The binder in this design run covered a largely helical patch on a GTP cyclohydrolase 1 type 2 homolog from Spirochaetaceae. Nonpolar side chains mingled there with charged ones, and the patch was bordered by loops and a beta strand. The binder was a nanobody, a single antibody domain with three binding loops, CDR1, CDR2 and CDR3. All structures and binding effects described here were predicted by computer, not measured in a laboratory.

Target sequence: MKLKELDKFLRDKLEIANFSFDASLNGIQIACSDKEIKKIGYAVDASLATIKKAAEAGCDMLFVHHGLFWGEPIAIRGPHYDRVKACLDNDMALYACHLPLDAHPVFGNNAQMAQCLGMKGYDMFSEYHGRMIGVKGKLPFPMSVEQVIRLLDFSDASGLRTLEFGKDLCESVGIVSGGAGNDVADAIADGLDLFITGEIYHQNFHEALENKINVIAGGHYQSETFGVKAVMRMVLGELGIEGEFISWPTAL

Starting nanobody: QVQLVESGGGLVQAGGSLRLSCAASGRSLHRYIVGWFRQAPGKEREIVGAIDWGDVFIYYADSVRGRVTISRDYAQNTVYLQMNSLKPEDTAVYYCAAFDPDTLSIKTIIKGYDYWGQGTQVTVSS

Predicted starting complex, target first:
């Protein structure tokens, strides 16, 4: 399958067209030559490290949640030049999928976390620019904050933060990956027992304490590994294209 | 380190059904690809099917496609193999196995497993 055909497949599968308001230039950000895409690297971030690692692994394309182009013009110089040059020198395409890969009810970061918790059915949650990005629902049985952290594999995450101001056992949960700490307000409004996100901020402490809600911030990086790994599995299953997850965790 | 224990094997008549369980201890299976394998007497071990920790990927070998279903219960840390329309050639020791993939290909789904159970016997009488 060549790059343009793969782009058409991914745009359809991930419903990219529904997210024209996204600042990310979702889709092909850097093209490659007219070749077959035989191996895809998957990473949270397009960085010099992940680009070089994907090239060393023999990838024809790098699929990322956070790409290099976000709608504002940028000059290709300094680190940005190095990243673009590394893609071009290795004839490796760069493909980005930002908000569509948070919101997707199957492949999205938030839906995938819900599935790891064993949630049976979940609703859309937390509006951003007129679109629901997160998910909410009931856990399959009451769980402590520690049990949830273990199921999501956040125990070793260097960015893990918790606010345990609510019930000892949580029954309802809202999930918004990444830097969505302020969306704890939506979880409070819905009367949820637990809010799961990537990052929380200083002011979120007071809001969570005063409203007696539990919060897990598993790290921006860690909370956004789920979607790119789901795409890797889907692409293998539907297209037979080999994938490799390119790990480069942050402390955030 | 994860330990895997299979159960639910036994003797069943041809055309019957059986559900095998793979219970994990030590670590959660939540990030693992879990595969079911079988080994008939004098034969090489072969994959039956595999499931991921999301609803994204399920694999079935051609020899059992349409007759088996793999499912997962996160609360019980258990993966199931439901087998229907059993045939005498399905007689084997059945194993569950798990791995956490960096590289994902059909080759790694068939042969990439790091952790193995001890097996459970399934015998299908004619």
């Amino acid at each position: 399958m060549k790059l343009k055909e793969l782009d058409k497949f991914l745009r359809d599968k991930l419903e990219i067209a529904n997210f024209s308001f996204d600042a990310s230039l979702n889709g092909i950000q850097i093209a490659c030559s007219d070749k077959e895409i035989k191996k895809i690297g998957y990473a949270v971030d397009a960085s010099l490290a992940t680009i070089k690692k994907a090239a060393e692994a023999g990838c024809d394309m790098l699929f990322v949640h956070h790409g290099l182009f976000w709608g504002e013009p940028i000059a290709i110089r300094g680190p940005h030049y190095d990243r673009v040059k590394a893609c071009l020198d290795n004839d490796m395409a760069l493909y980005a999928c930002h908000l569509p890969l948070d919101a997707h009810p199957v492949f999205g970061n938030n839906a995938q976390m819900a599935q790891c918790l064993g949630m049976k059915g979940y609703d859309m949650f937390s509006e951003y620019h007129g679109r629901m990005i997160g998910v909410k629902g009931k856990l399959p049985f009451p769980m402590s904050v520690e049990q949830v952290i273990r199921l999501l594999d956040f125990s070793d995450a260097s960015g893990l933060r918790t606010l345990e101001f609510g019930k000892d056992l949580c029954e309802s949960v809202g999930i918004v990956s990444g830097g969505a700490g302020n969306d704890v307000a939506d979880a409070i409004a819905d009367g949820l027992d637990l809010f799961i996100t990537g990052e929380i901020y200083h002011q979120n402490f007071h809001e969570a304490l005063e409203n007696k809600i539990n919060v897990i911030a598993g790290g921006h990086y860690q909370s956004e590994t789920f979607g790119v790994k789901a795409v890797m599995r889907m692409v293998l299953g539907e297209l037979g294209i080999e994938g490799e997850f390119i790990s480069w965790p942050t402390a955030l | 380190q994860v330990q895997l224990v299979e159960s639910g094997g036994g003797l069943v008549q041809a055309g019957g059904s059986l559900r095998l369980s793979c219970a994990a201890s030590g670590r959660s299976l939540h990030r693992y690809i879990v595969g079911w394998f079988r080994q008939a007497p004098g034969k090489e071990r072969e994959i039956v099917g595999a499931i991921d920790w999301g609803d994204v990927f399920i694999y079935y070998a051609d020899s059992v496609r349409g007759r088996v279903t793999i499912s997962r219960d996160y609360a019980q840390n258990t993966v199931y193999l439901q087998m229907n329309s059993l045939k005498p050639e399905d007689t084997a020791v059945y194993y569950c196995a798990a791995f956490d993939p960096d590289t994902l290909s059909i080759k790694t789904i068939i042969k990439g497993y790091d952790y193995w159970g001890q097996g459970t016997q399934v015998t299908v009488s004619s």

Residues are numbered sequentially along each chain, not by an antibody scheme. In the starting model, CDR1 reached the target's L151 and D153. CDR2 gathered around the target's R233, which formed a salt bridge with the binder's D52. CDR3 lay against the helix bearing R233 and made backbone hydrogen bonds to the target's strand at G243 and F245. A script chose the substitutions, applying each trial to the running best, the top design up to that point.

## Trial 1: K111E

The substitution K111E reversed a charge in CDR3, and the modelled interface deteriorated sharply. The binder's K111 had made no consistent contact with the target, yet the variant could not be placed reliably. The contacts do not explain this result, though an effect on the loop's own shape is possible. The starting design was kept.

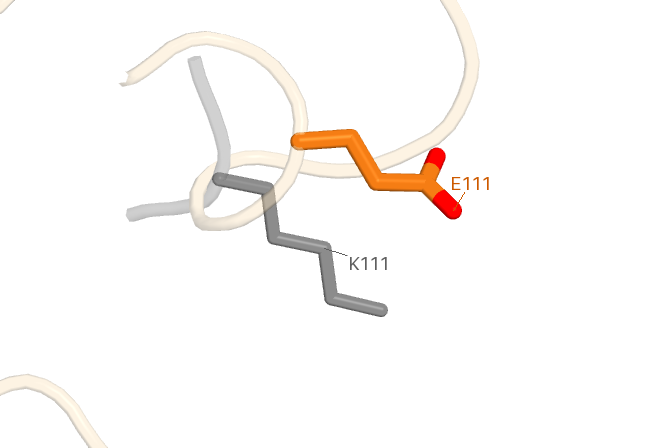
K111E, with the variant laid onto the earlier design's pose, the old side chain gray and the new one orange; target residues, blue in close-ups, are too distant to appear. Dashes in these pictures mark polar contacts in a single prediction; the text goes by what most predictions agree on, which may be fewer bonds.

## Trial 2: W53E, V56G and S105W

Combining W53E and V56G in CDR2 with S105W in CDR3 caused a large deterioration in the modelled interface. The binder's W53 had rested against the target's Q112, C116, F226 and R233, V56 against F107, A230, R233 and M234, and S105 against E242. No dependable binding position emerged for the variant, which was dropped. Glutamate and glycine remove much nonpolar surface, while tryptophan adds bulk beside the strand, so any of the three could have contributed.

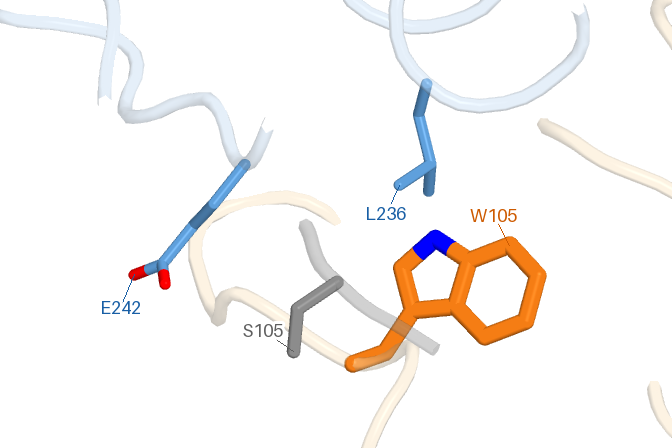
S105W, with the variant laid onto the earlier design's pose, beside the target's L236 and E242.

## Trial 3: S105K and I106Y

With S105K and I106Y in CDR3, the modelled interface deteriorated badly. The binder's S105 had touched the target's E242, and I106 had leaned on L236. Lysine near glutamate looks attractive on paper, but the variant had no trustworthy pose in which to see a salt bridge. Two larger side chains may have crowded this part of the loop. Neither was kept.

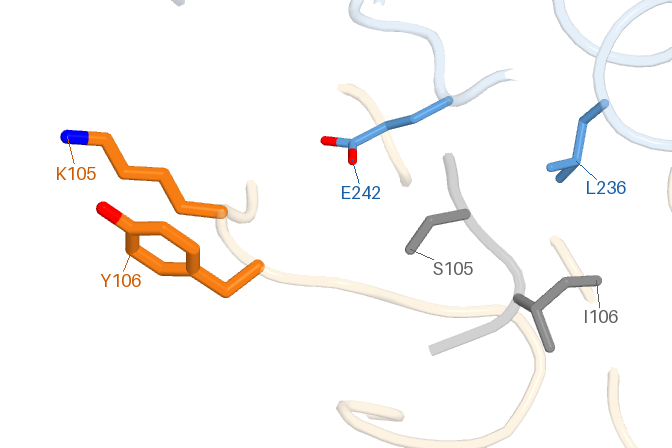
S105K and I106Y, superimposed on the earlier design's pose, with the target's L236 and E242.

## Trial 4: I33A and G54I

This trial paired I33A in CDR1 with G54I in CDR2, and the modelled interface deteriorated severely. Both original residues had only grazed the target, I33 at R233 and G54 at Q112, Q115 and R233. The variant's placement was uncertain, and it was discarded. Glycine permits tight turns and close approaches that isoleucine resists, which may have mattered, although trimming I33 could also have been costly.

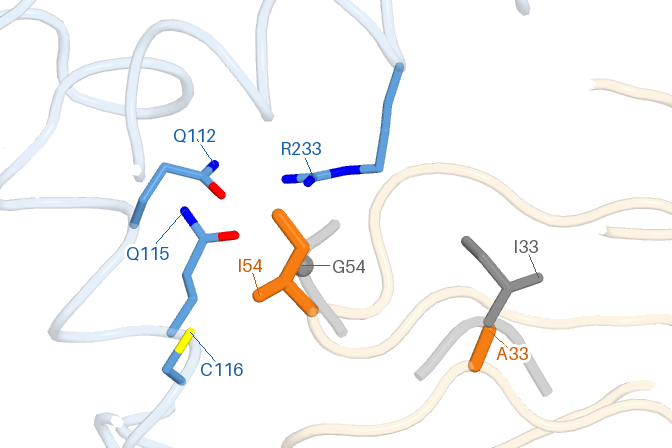
G54I and I33A with the target's Q112, Q115, C116 and R233.

## Trial 5: D100V and K111E

D100V joined K111E in CDR3, and the modelled interface again deteriorated greatly. Neither original residue had touched the target consistently, and the variant found no convincing pose. Since K111E had been damaging alone, this trial said little about valine at position 100, except that it offered no rescue. The running best was unchanged.

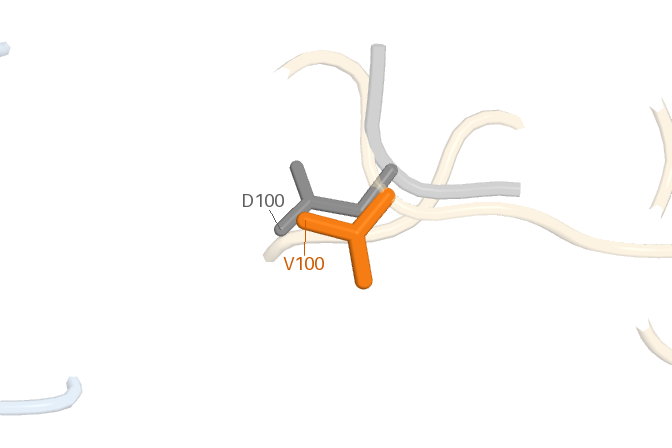
D100V, with the variant laid onto the earlier design's pose and no target residue near enough to draw.

## Trial 6: L104Y

The single CDR3 substitution L104Y made the modelled interface deteriorate steeply. The binder's L104 had done double duty: its side chain nestled against the target's M232, R233 and L236, while its backbone hydrogen-bonded to that of G243. With tyrosine, no reliable complex was predicted. A longer, rigid ring with a polar tip probably fitted poorly where leucine had sat, and L104 stayed.

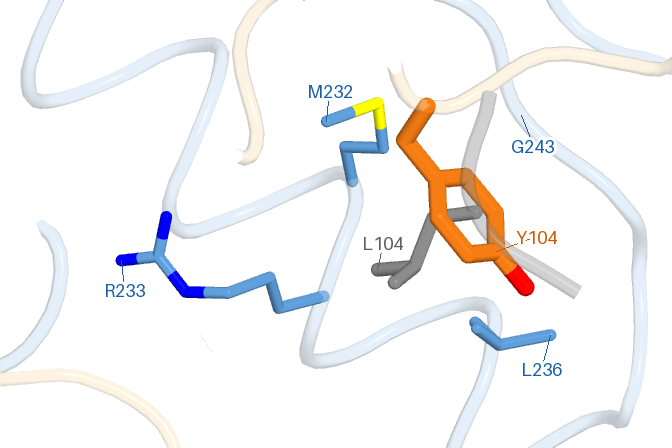
L104Y with the target's M232, R233, L236 and G243.

## Trial 7: R31I and I58T

With R31I in CDR1 and I58T in CDR2, the modelled interface improved. The binder's R31 had formed a salt bridge with the target's D153, whereas I31 simply rested against it. Position 58 had no lasting target contact before or after. Elsewhere, the binder's V56 lost contact with the target's A230, and T103 with E242.

These losses do not account for the gain. Exposed salt bridges often contribute little because water competes for both charges, which may be why this one was expendable. Both substitutions entered the running best.

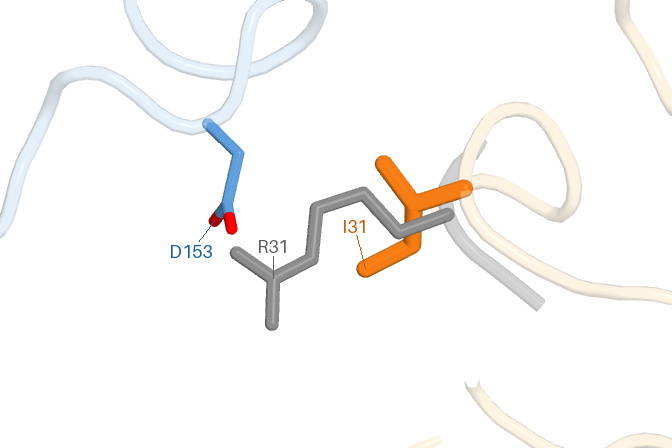
R31I beside the target's D153.

## Trial 8: V56T and I106P

V56T in CDR2 and I106P in CDR3 together brought a large deterioration in the modelled interface. The binder's V56 had lain against the target's F107 and R233, and I106 against L236. The variant could not be positioned with confidence and was set aside. Threonine puts a hydroxyl where valine offered a methyl group to an aromatic neighbour, and proline restricts the backbone, so either could have been responsible.

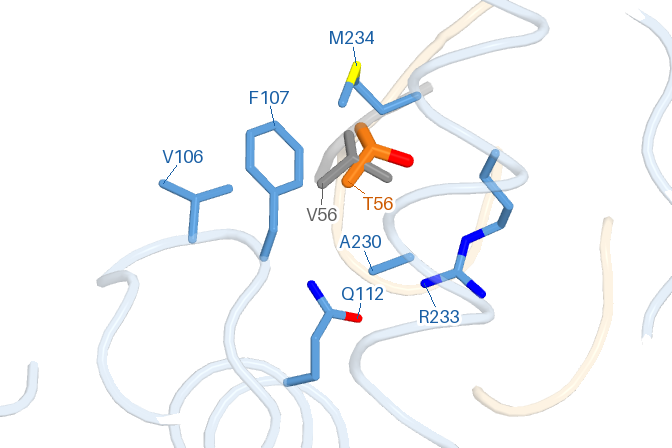
V56T among the target's V106, F107, Q112, A230, R233 and M234.

## Trial 9: D52Y and L104Y

When D52Y in CDR2 accompanied L104Y in CDR3, the modelled interface deteriorated sharply. Tyrosine removed the charge that the binder's D52 had paired with the target's R233, and also replaced the leucine seated against M232, R233 and L236. No credible pose remained, so the running best stood. L104Y had already been harmful alone, leaving the effect of D52Y unresolved.

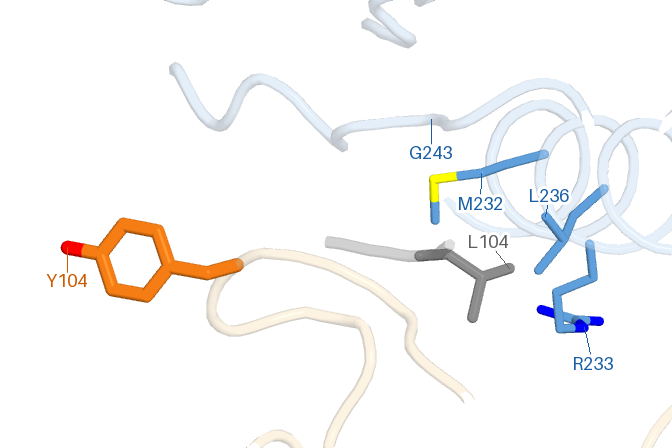
L104Y, overlaid on the earlier design's pose, with the target's M232, R233, L236 and G243.

## Trial 10: V34M and I110T

This trial paired V34M in CDR1 with I110T in CDR3, and the modelled interface improved. Neither position held a consistent target contact in either design, but other contacts shifted. The target's R233 gained a hydrogen bond from the backbone of the binder's I31 and a contact with I33, and the binder's V56 returned to A230. Meanwhile, the binder's I31, A75 and I106 lost their packing against D153, F141 and L236, respectively.

The substitutions may have acted indirectly, by adjusting how the loops sat around R233. Both were carried forward.

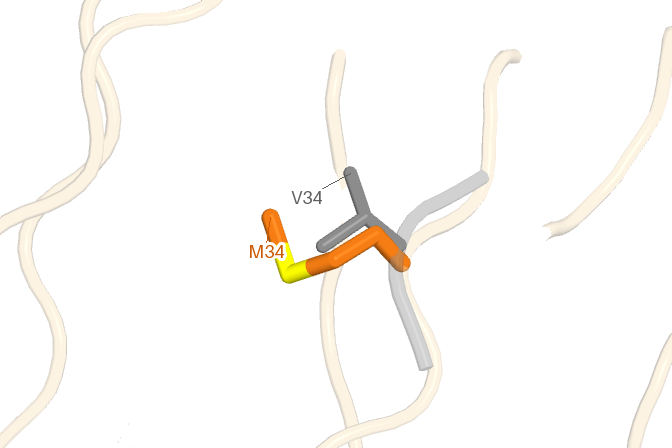
V34M, with no target residue close enough to be shown.

## Trial 11: F57H and L104K

After F57H in CDR2 and L104K in CDR3, the modelled interface deteriorated heavily. The binder's F57 had covered the target's R233, L236 and G237, next to where L104 met M232, R233 and L236. The variant lacked a dependable pose and was rejected. Both replacements were more polar, and lysine would bring a positive charge near R233, so the pair plausibly spoiled the nonpolar cover over this helix.

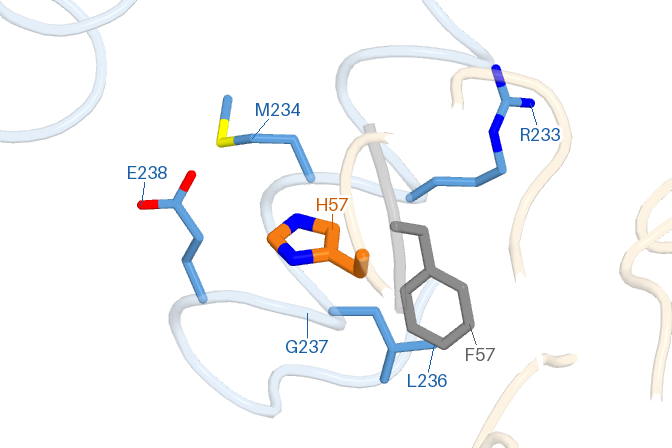
F57H with the target's R233, M234, L236, G237 and E238.

## Trial 12: S28G

S28G removed a small side chain from CDR1, and the modelled interface improved. The binder's S28 had touched and hydrogen-bonded to the target's D153, whereas G28 made a hydrogen bond between its own backbone and that of R150. The binder's D100 also gained a salt bridge with the target's K229, while V56 slipped off A230. Glycine's flexibility may have let the loop settle more comfortably on the target. This variant became the running best.

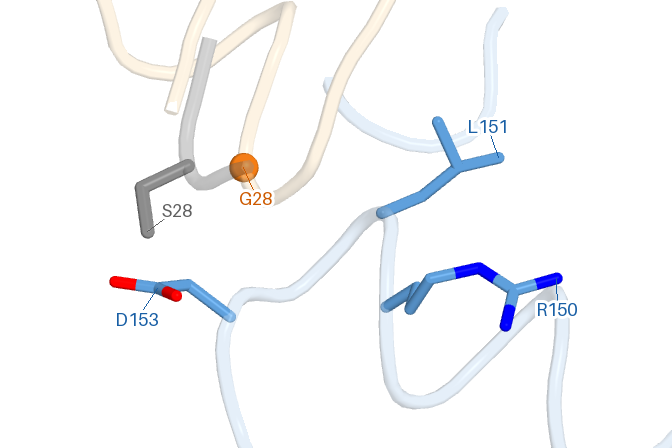
S28G with the target's R150, L151 and D153.

## Trial 13: D52Y and D100E

D52Y in CDR2 with D100E in CDR3 led to a severe deterioration of the modelled interface. The binder's Y52 still lay against the target's R233 but could not form the salt bridge, and E100 did not maintain the one to K229. In CDR1, hydrogen bonds from G28, H30 and I31 to the target's R150, C116 and R233, respectively, disappeared, although H30 gained contacts with L152, D153 and F226. Losing the charge partner of R233 was a plausible cause, but was not isolated. Neither substitution was kept.

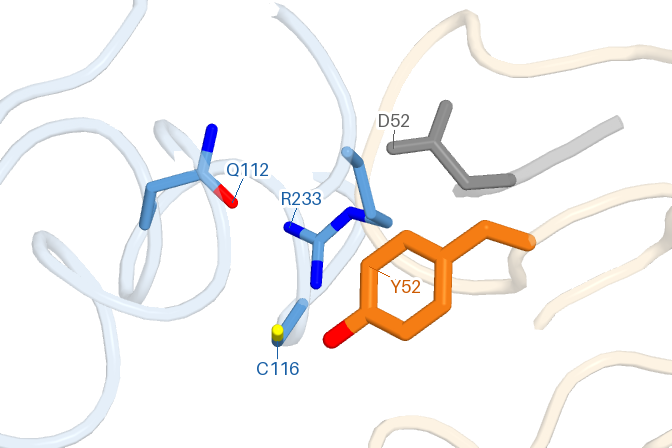
D52Y with the target's Q112, C116 and R233.

## Trial 14: I31L, D100L and P101A

I31L in CDR1 came with D100L and P101A in CDR3, and the modelled interface improved. In the running best, I31 had contacted the target's D153 and hydrogen-bonded through its backbone to R233, whereas L31 only brushed D153 and K229. The binder's L100 gave up the salt bridge to K229 and held no regular contact. P101 had skimmed the target's M232 and F245, and A101 skimmed only M232.

The binder's G28 and H30 lost their hydrogen bonds to R150 and C116, while H30 settled against the target's L152 and F226, and V56 regained A230. Nonpolar packing may have outweighed the lost polar bonds, though no single substitution can be credited. Trial 13 had shared many of these shifts, which strengthens the suspicion that D52 mattered there. All three substitutions were kept.

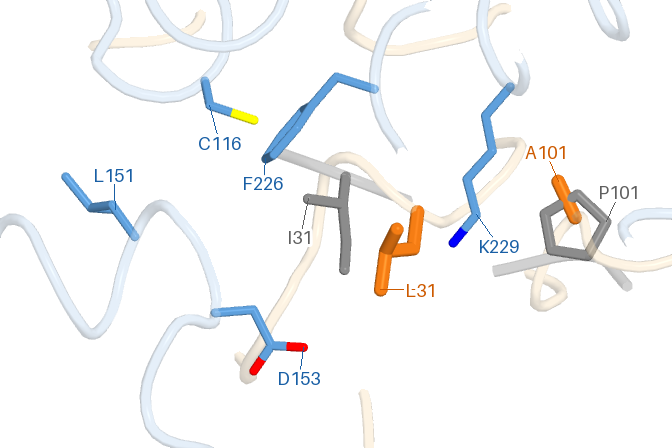
I31L and P101A with the target's C116, L151, D153, F226 and K229.

## What the target wants from a binder

The overall best design came from trial 14 and differed from the start by S28G, R31L, V34M, I58T, D100L, P101A and I110T. Its modelled interface was greatly improved over the starting one and was predicted with confidence.

Final nanobody: QVQLVESGGGLVQAGGSLRLSCAASGRGLHLYIMGWFRQAPGKEREIVGAIDWGDVFTYYADSVRGRVTISRDYAQNTVYLQMNSLKPEDTAVYYCAAFLADTLSIKTITKGYDYWGQGTQVTVSS

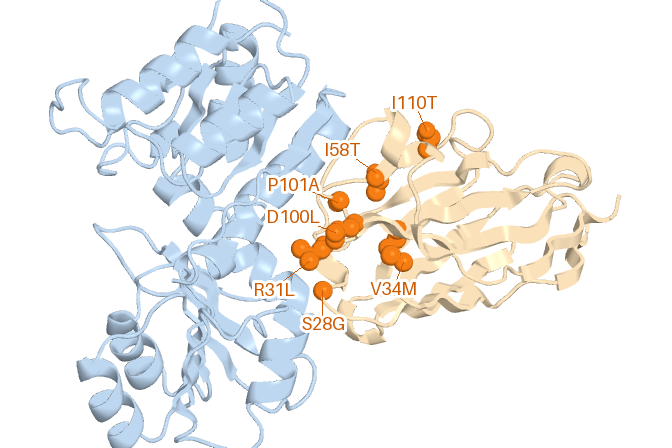
The whole final complex, with the target pale blue, the binder pale orange and the side chains that differ from the start as orange spheres.

The predictions favored a binder built around the target's R233, with an aspartate at binder position 52 to pair with its charge and nonpolar side chains at I33, V56, F57 and L104 to surround it. Leucine suited position 104, and the backbones of L104 and D102 tied CDR3 to the target's strand at G243 and F245. Around this core, the binder's H30 lay against C116, L152 and F226, R27 paired with D153, the backbone of G54 bonded to Q112, and the framework residue Y74 bonded to Q115.

The predictions disfavored tyrosine at binder position 104 and glutamate at 111, each tested alone. They also disfavored combinations that removed the charge of D52, shrank the central nonpolar residues or made them more polar, or added bulk at 54, 105 and 106. The predicted gains came from leaving that core intact and changing its surroundings, with glycine at 28 and groups of substitutions at positions on the rim or out of direct contact.